Biochemist: The target is an AraC effector-binding domain-containing protein from Burkholderiales, possibly just one domain of it: MQRPTQPTGAGARTAVRPDRLATVPTQPVLRVLTATARGMVDHTMTRAARQAFDELMGAVGRAGLMPQVATCMAFAPDQPRSADDRECRYVAGVLFGHALHLQQGQAFEPEVPLSGSLAWHTIAPGRFAVFTHRGPYHTLFQAWQVIYRDWLPTSGETLRNAPPMELCLNDASITPPEDLVTEVWIPVA

The starting design is a 67-residue minibinder: MSKREENEERLFSFIEKKSKRKIKKVREKEDEEDAEILLFALFLIYALYYEEFKKNIDDETLEKIIS

Structure prediction before any mutation:
């Protein structure tokens, strides 16, 4: 659906809007436990993503922390230089407990042995436009297309120099694909 | 249609076409659970192409991305 060229009348077709605006505060600092892998091949980082998530979830499992995982997430902090970019990073992450609700509670940052690529990553403070996508991950491209083709050009917002993020709000291993919920967080000024 | 609008359409068409081909390949090669992880990762990467478009949409930048 192409919204920027549609007439704006009484309820016919409305401008695309985020489902909500969120603010990540400067304090307390919001951190995610991450694992990182590198390599884009033929415009995709699927191999790096598998490597990063395997390392991350293996470490979380060995630490006995799977019950404390609130959300899995990912971001890619580098701009690809070409279709085959061996340096381009994929970062997989987990948010524990009440991490996204810091204003109402303490951040939960359990002790984890940091080996391999494991690290604590600070989520950039500031405003985010949040878009909720429901459905199988193969339909996620529609959400990204709506955000950049339909929303951003007419939104009045300016992108911040921080990576956008995909957050998995429910567990793909036990959730039917049509019921998967993914949030896309777009950093705005 | 302006040159900028032409480049926008070329980028979005490239991303859509590449995405459809990659989805098919992943589903053919991977079991369903592994495929979902790979598909989740796929679309995060296409955000980077949209971001580059918003910063530097010209012929040279577009050709770098779609080549």
């Amino acid at each position: 659906m192409q919204r920027p060229t549609q007439p704006t009348g009484a309820g016919a077709r409305t401008a695309v809007r985020p489902d909500r605006l969120a603010t990540v505060p400067t304090q307390p600092v919001l951190r995610v436990l991450t694992a990182t892998a590198r390599g884009m091949v033929d415009h995709t980082m699927t191999r790096a993503a598998r490597q990063a998530f395997d390392e991350l979830m293996g470490a979380v499992g060995r630490a006995g922390l799977m019950p404390q995982v609130a959300t899995c997430m990912a971001f890619a902090p580098d701009q690809p230089r070409s279709a085959d970019d061996r340096e381009c990073r994929y970062v997989a992450g987990v948010l524990f407990g009440h991490a996204l609700h810091l204003q109402q509670g303490q951040a939960f940052e359990p002790e984890v042995p940091l080996s391999g690529s494991l690290a604590w990553h600070t989520i950039a403070p500031g405003r985010f436009a949040v878009f909720t996508h429901r459905g199988p991950y193969h339909t996620l491209f529609q959400a990204w297309q709506v955000i950049y083709r339909d929303w951003l050009p007419t939104s009045g917002e300016t992108l911040r120099n921080a990576p956008p993020m995909e957050l998995c709000l429910n567990d793909a291993s036990i959730t039917p694909p049509e019921d998967l919920v993914t949030e896309v967080w777009i950093p705005v000024a | 249609m302006s040159k900028r609008e032409e480049n926008e359409e070329r980028l979005f068409s490239f991303i859509e076409k590449k995405s459809k081909r990659k989805i098919k390949k992943v589903r053919e090669k991977e079991d369903e659970e592994d495929a979902e992880i790979l598909l989740f990762a796929l679309f995060l990467i296409y955000a980077l192409y949209y971001e580059e478009f918003k910063k530097n949409i010209d012929d040279e930048t577009l050709e770098k991305i779609i080549s």

What does the site look like?

Structural biologist: The binder's second helix lies against target aromatics, including F53, Y137, F141 and W144, with charged R50 and E166 alongside. Its first and third helices also reach the target loop around H43. Every structure and binding effect here is predicted, not measured. Each trial mutates the template, meaning the best binder so far.

Biochemist: Is E36->Y/L39->F/E51->F an improvement over the starting design?

Structural biologist: No, it's a large predicted step backward. In helix 2, E36 and L39 originally touch target Y137, L39 also meets H138, and E51 grazes Q79. With these aromatics installed, no reliable binding arrangement emerges, and no single mutation can be blamed.

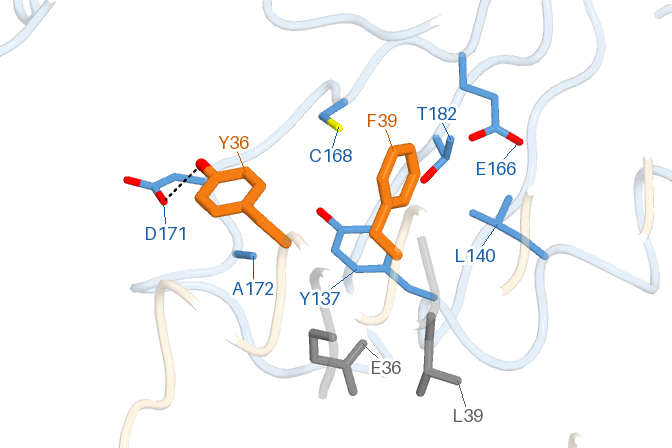
L39->F and E36->Y near target Y137 and L140, with old side chains gray, new ones orange and target residues blue. The close-ups each come from a single predicted structure, whose polar contacts are dashed; the text goes by what most predictions agree on, which may be fewer bonds.

Biochemist: How does L42->A affect the favourability of binding?

Structural biologist: It goes down in the prediction. L42, in helix 2, rests against target T44, and the alanine variant can't be placed with confidence. Leucine's bulk may help seat this particular template.

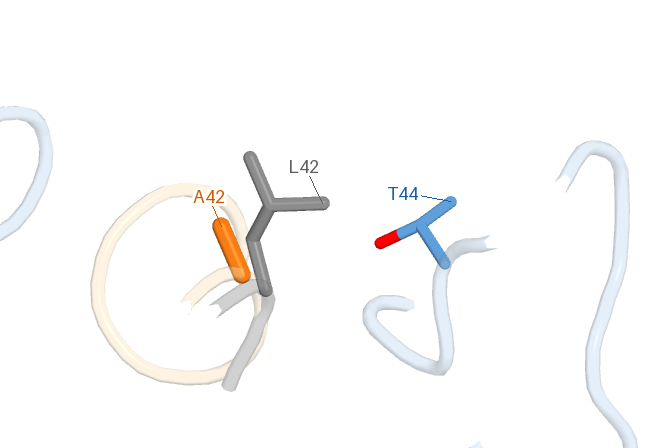
L42->A beside target T44.

Biochemist: Does L39->Y weaken or strengthen binding?

Structural biologist: It greatly weakens predicted binding. Leucine lies against target Y137 and H138, whereas tyrosine leaves the complex uncertain. Perhaps the larger ring is hard to accommodate with its present neighbours.

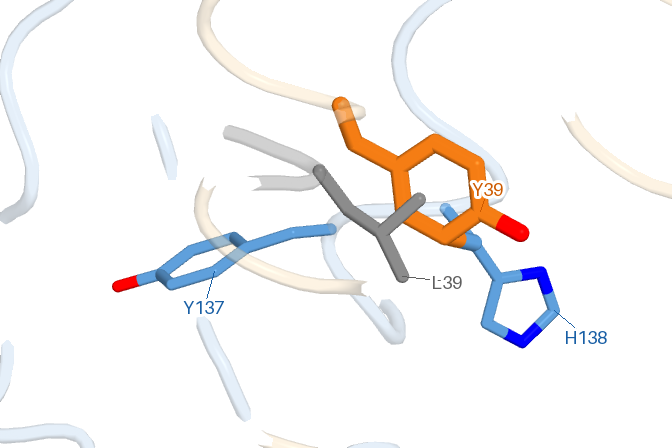
L39->Y beside target Y137 and H138.

Biochemist: Does I23->L/E36->M/L39->A hold on as well as before?

Structural biologist: No, it's expected to hold on less well. I23, in helix 1, touches target H138, so all these mutations alter the surface facing Y137 and H138. Without a dependable model, their effects can't be separated.

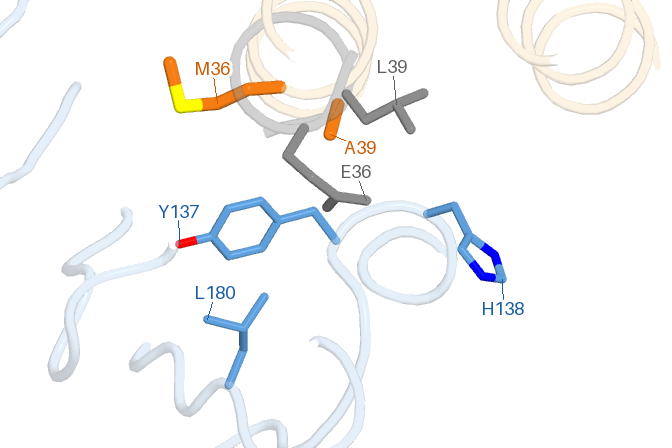
E36->M and L39->A, overlaid on the template's pose, near target Y137, H138 and L180.

Biochemist: Is E9->L/K18->E/E51->H an improvement?

Structural biologist: Yes, a predicted improvement, and it becomes the template. Where E51 only skims target Q79, histidine hydrogen-bonds to Y148 and the A162 backbone and nestles against L159, P164 and P187. A compact ring with polar nitrogens suits such a mixed pocket. In helix 1, position 9 makes no lasting contact either way, and position 18 loses its salt bridge to target D42. Histidine looks the likeliest contributor, though this trial doesn't isolate it.

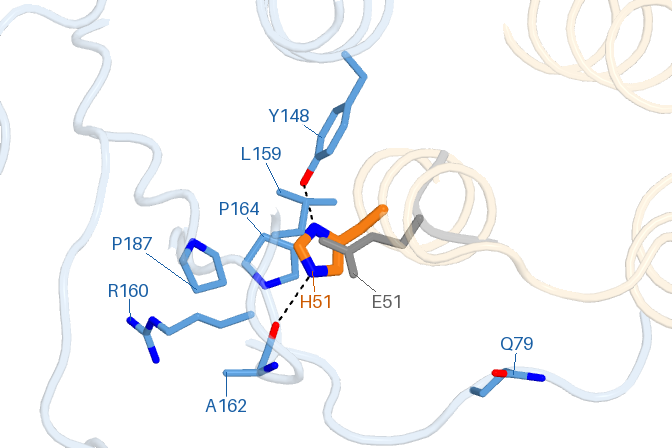
E51->H among target Q79, Y148, L159, A162, P164 and P187.

Biochemist: What does A47->G do to the favourability of binding?

Structural biologist: The computed favourability goes up, so glycine stays. A47, in helix 2, presses against target W144, while glycine only brushes it. Binder L44 now reaches W144, and binder F43 gains a backbone hydrogen bond to it. Glycine usually costs helix stability, but losing the methyl may let the helix settle closer.

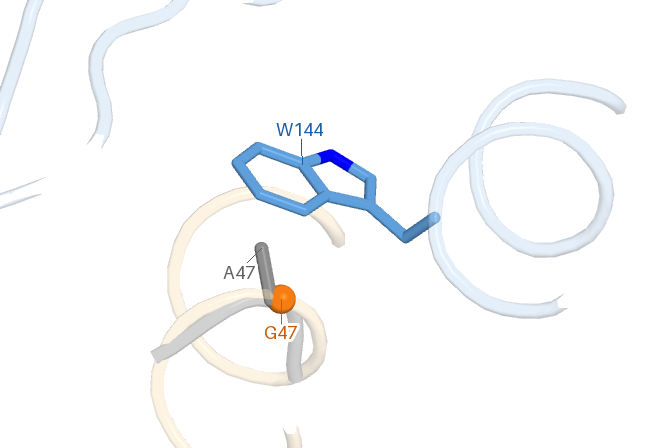
A47->G beside target W144.

Biochemist: Does F12->L weaken or strengthen binding?

Structural biologist: It weakens it sharply in the model. Both side chains touch target R149 from helix 1, but elsewhere binder E36 loses target Y137 and binder T61 loses R81. A flat ring may suit arginine better, although the contacts hardly explain so large a drop.

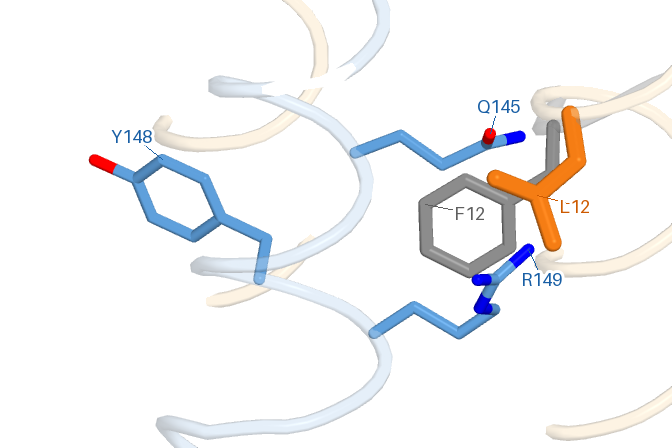
F12->L near target Q145, Y148 and R149.

Biochemist: Does F43->H/L48->E/I65->V keep its grip?

Structural biologist: No, its predicted grip is far poorer. Binder F43 sits among target Y137, H138, L140 and F141, while L48 and helix 3's I65 touch target P80. The variant has no trustworthy placement. Making nonpolar contacts polar could be responsible, but the mutations come together.

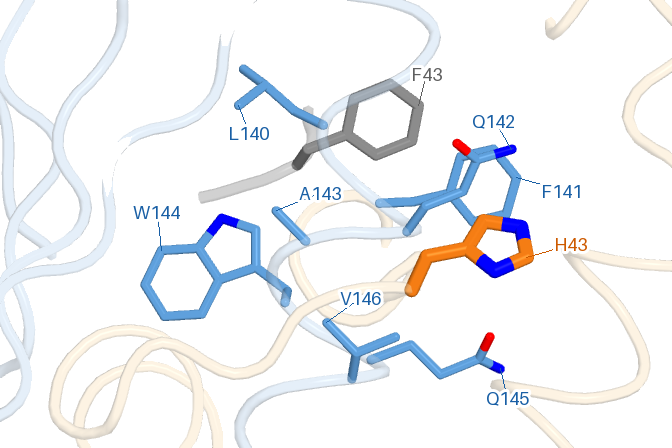
F43->H, overlaid on the template's pose, near target L140, F141 and W144.

Biochemist: Is Y50->N an improvement over the template?

Structural biologist: No, it's predicted to be much worse. Binder Y50, in helix 2, covers target W144, Q145 and Y148, and asparagine yields no convincing complex. A short, polar side chain probably can't cover that largely aromatic surface.

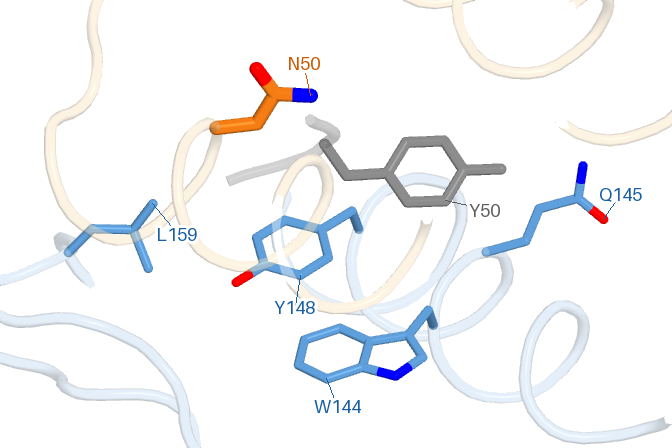
Y50->N, overlaid on the template's pose, near target W144, Q145 and Y148.

Biochemist: How is binding favourability affected by H51->E?

Structural biologist: It falls steeply in the prediction, and the pose becomes uncertain. Restoring glutamate removes the ring that bonds to target Y148 and A162, and a charge probably suits the nearby leucine and prolines poorly. This isolates histidine's value in the current template.

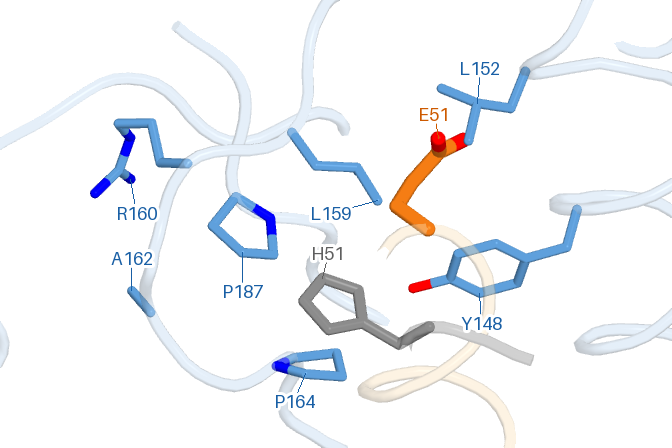
H51->E, overlaid on the template's pose, near target Y148, L159, A162 and P164.

Biochemist: Does I37->L weaken or strengthen binding?

Structural biologist: It strengthens predicted binding and is carried forward. In this template, helix 2's I37 has no persistent target contact, whereas leucine reaches target R50 and F53. Branching farther from the backbone probably improves its reach, and leucine also favours helices.

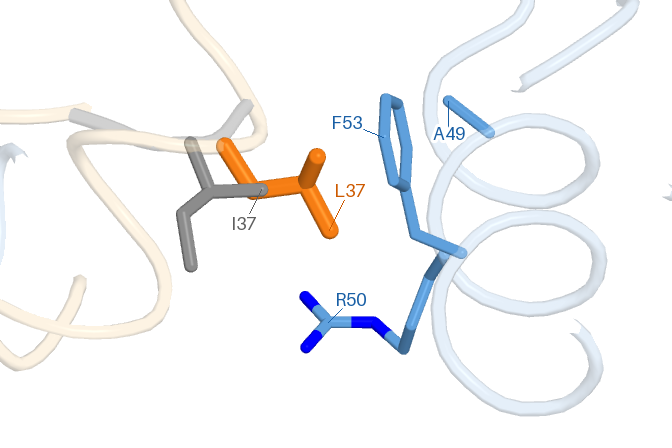
I37->L near target A49, R50 and F53.

Biochemist: Does E8->L hold on as well as before?

Structural biologist: No, far less well by prediction. Neither side chain at this helix 1 position steadily touches the target. Elsewhere, binder L44 loses target W144, binder Y49 loses target H43, and binder E18 approaches the like-charged target D42. The effect seems indirect, and the contacts don't reveal its cause.

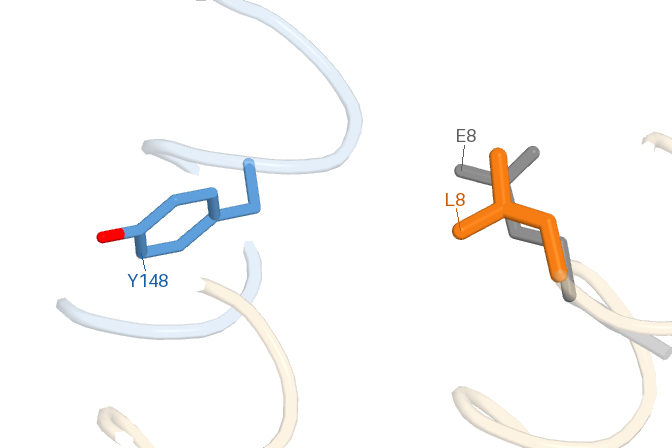
E8->L with target Y148.

Biochemist: Is E8->L/S19->A/E36->Q an improvement?

Structural biologist: No, it's a large computed setback. Position 19, in helix 1, still touches target F141, and position 36 still touches Y137, but binder F43 and L44 lose contacts with W144. E8->L is costly alone, so the other mutations can't be judged.

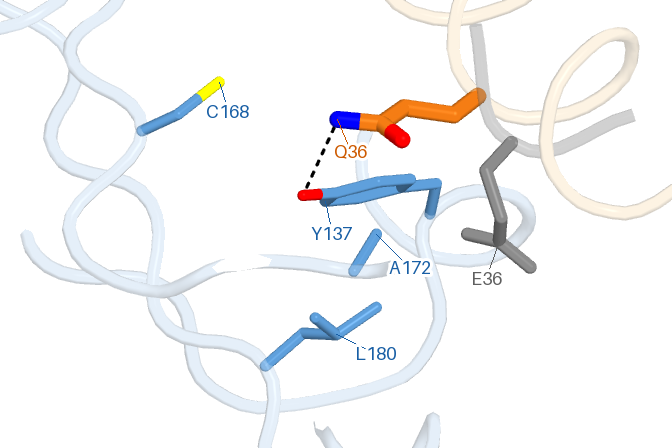
E36->Q near target Y137, C168, A172 and L180.

Biochemist: How does F14->E/K22->H/E36->Q affect favourability?

Structural biologist: It drops heavily in the prediction, leaving no credible pose. In helix 1, F14 leans on target H43, while K22 forms a salt bridge and a hydrogen bond with target D42. Adding an acid and removing a lysine near that aspartate looks unfavourable, though neither is isolated.

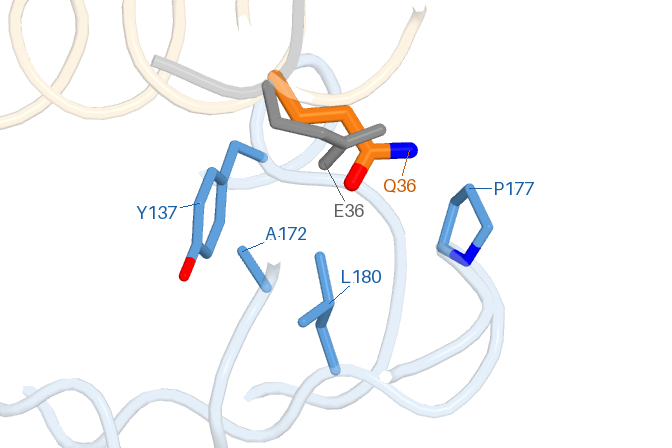
E36->Q near target Y137, A172, P177 and L180.

Biochemist: Does D34->E/F43->Y/I65->E weaken or strengthen binding?

Structural biologist: It weakens modelled binding severely, with no clear placement. Binder D34, in a loop, originally pairs with target R50. The mutations lengthen that acid, add a hydroxyl near target L140 and F141, and put a charge where I65 meets P80 and S82. Any of these could contribute.

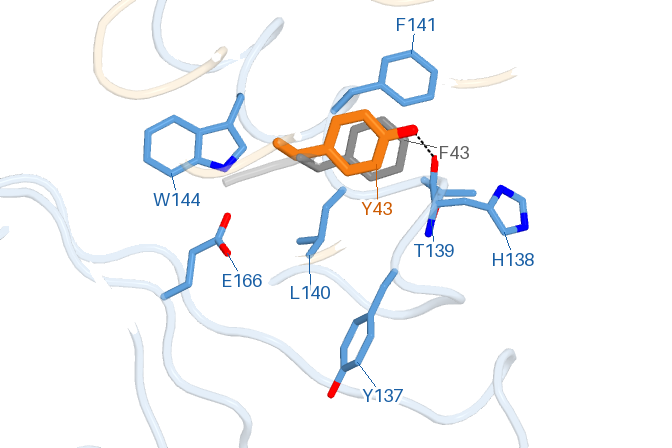
F43->Y among target Y137, H138, L140, F141 and W144.

Biochemist: Does F40->R/L42->A/Y50->L still hold on as well?

Structural biologist: Yes, and it's predicted to do even better, making it the template. In helix 2, arginine gives up F40's contact with target F53, keeps Y137 and C168, and forms a salt bridge with E166, an acid that previously faced a nonpolar ring. Binder A42 makes a backbone hydrogen bond to target T44. Binder L50 retains W144, Q145 and Y148, suggesting that nonpolar bulk suffices there. The credit is collective, and L42->A, unfavourable alone earlier, evidently depends on context.

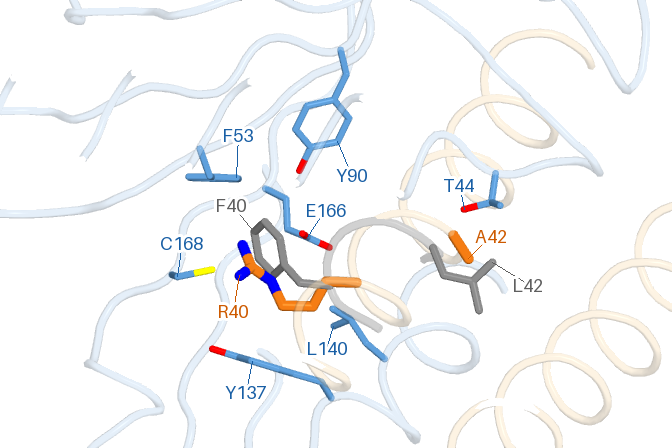
F40->R and L42->A near target T44, F53, Y137, E166 and C168.

Biochemist: Is E32->K/L39->Y/D58->N an improvement?

Structural biologist: No, it's predicted to be on par, so the template stands. Tyrosine adds target Y137 to leucine's H138 contact. In the binder's loops, position 32 stays clear of the target and N58 just grazes Q79. Tyrosine is tolerated this time, possibly because neighbouring F40 has been replaced, though other residues differ too.

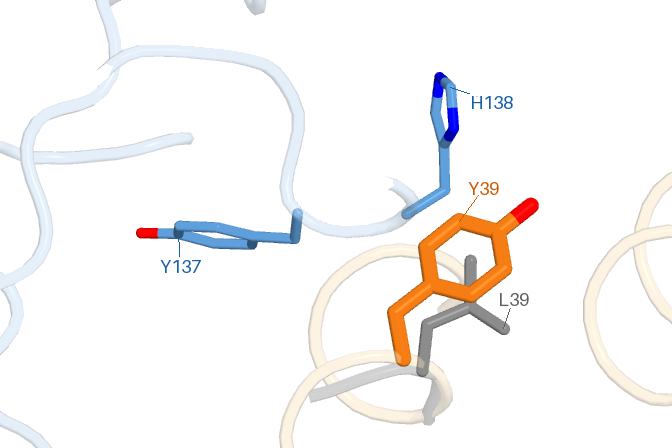
L39->Y beside target Y137 and H138.

Biochemist: What does I66->M do to favourability?

Structural biologist: It's essentially unaffected in the prediction, and the mutation isn't kept. I66, in helix 3, has no lasting target contact, and methionine only skims target H43. Binder K64 gains contacts with target S82 and A83, while binder Y49 loses its hydrogen bond to H43, so the changes may cancel.

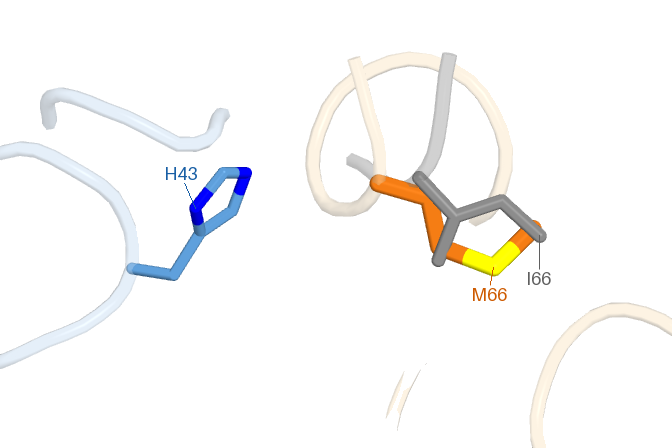
I66->M beside target H43.

Biochemist: Which design comes out best overall?

Structural biologist: The one combining E9->L/K18->E/E51->H, A47->G, I37->L and F40->R/L42->A/Y50->L. Its interface is confidently modelled, and its predicted binding is far better than the starting design's: MSKREENELRLFSFIEKESKRKIKKVREKEDEEDAELLLRAAFLIYGLYLHEFKKNIDDETLEKIIS

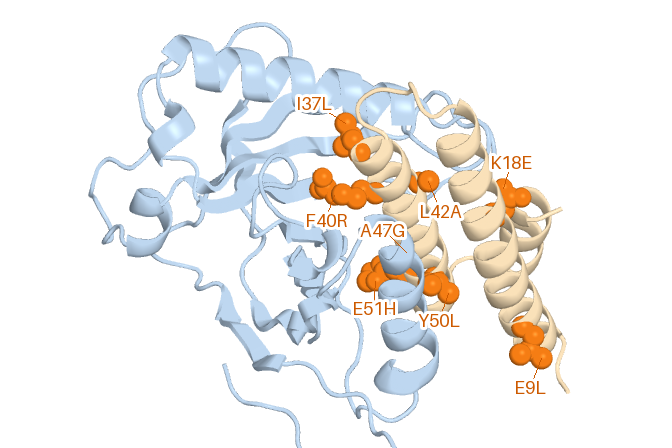
The final complex, with the target pale blue, the binder pale orange and side chains differing from the start as orange spheres.

Biochemist: So what does this target want from a binder?

Structural biologist: The predictions favor an interface carried by helix 2. The clearest preferences are leucine at binder position 37 against target R50 and F53, glycine at 47 beside W144, a sizeable hydrophobic residue at 50 against Y148, and histidine at 51 bonding to Y148 and A162. Arginine at 40 complements target E166, though its support comes from a combined change. In helix 1, they favor keeping F12 against target R149, and E8 despite its lack of contacts.

Grouped mutations suggest, less firmly, keeping binder F43, L48 and I65 on their largely nonpolar patches, F14 and K22 by target H43 and D42, and D34 paired with target R50. The predictions argue against a small polar residue at binder position 50 or an acid at 51, and against assuming that changes at 39 or 42 transfer between templates.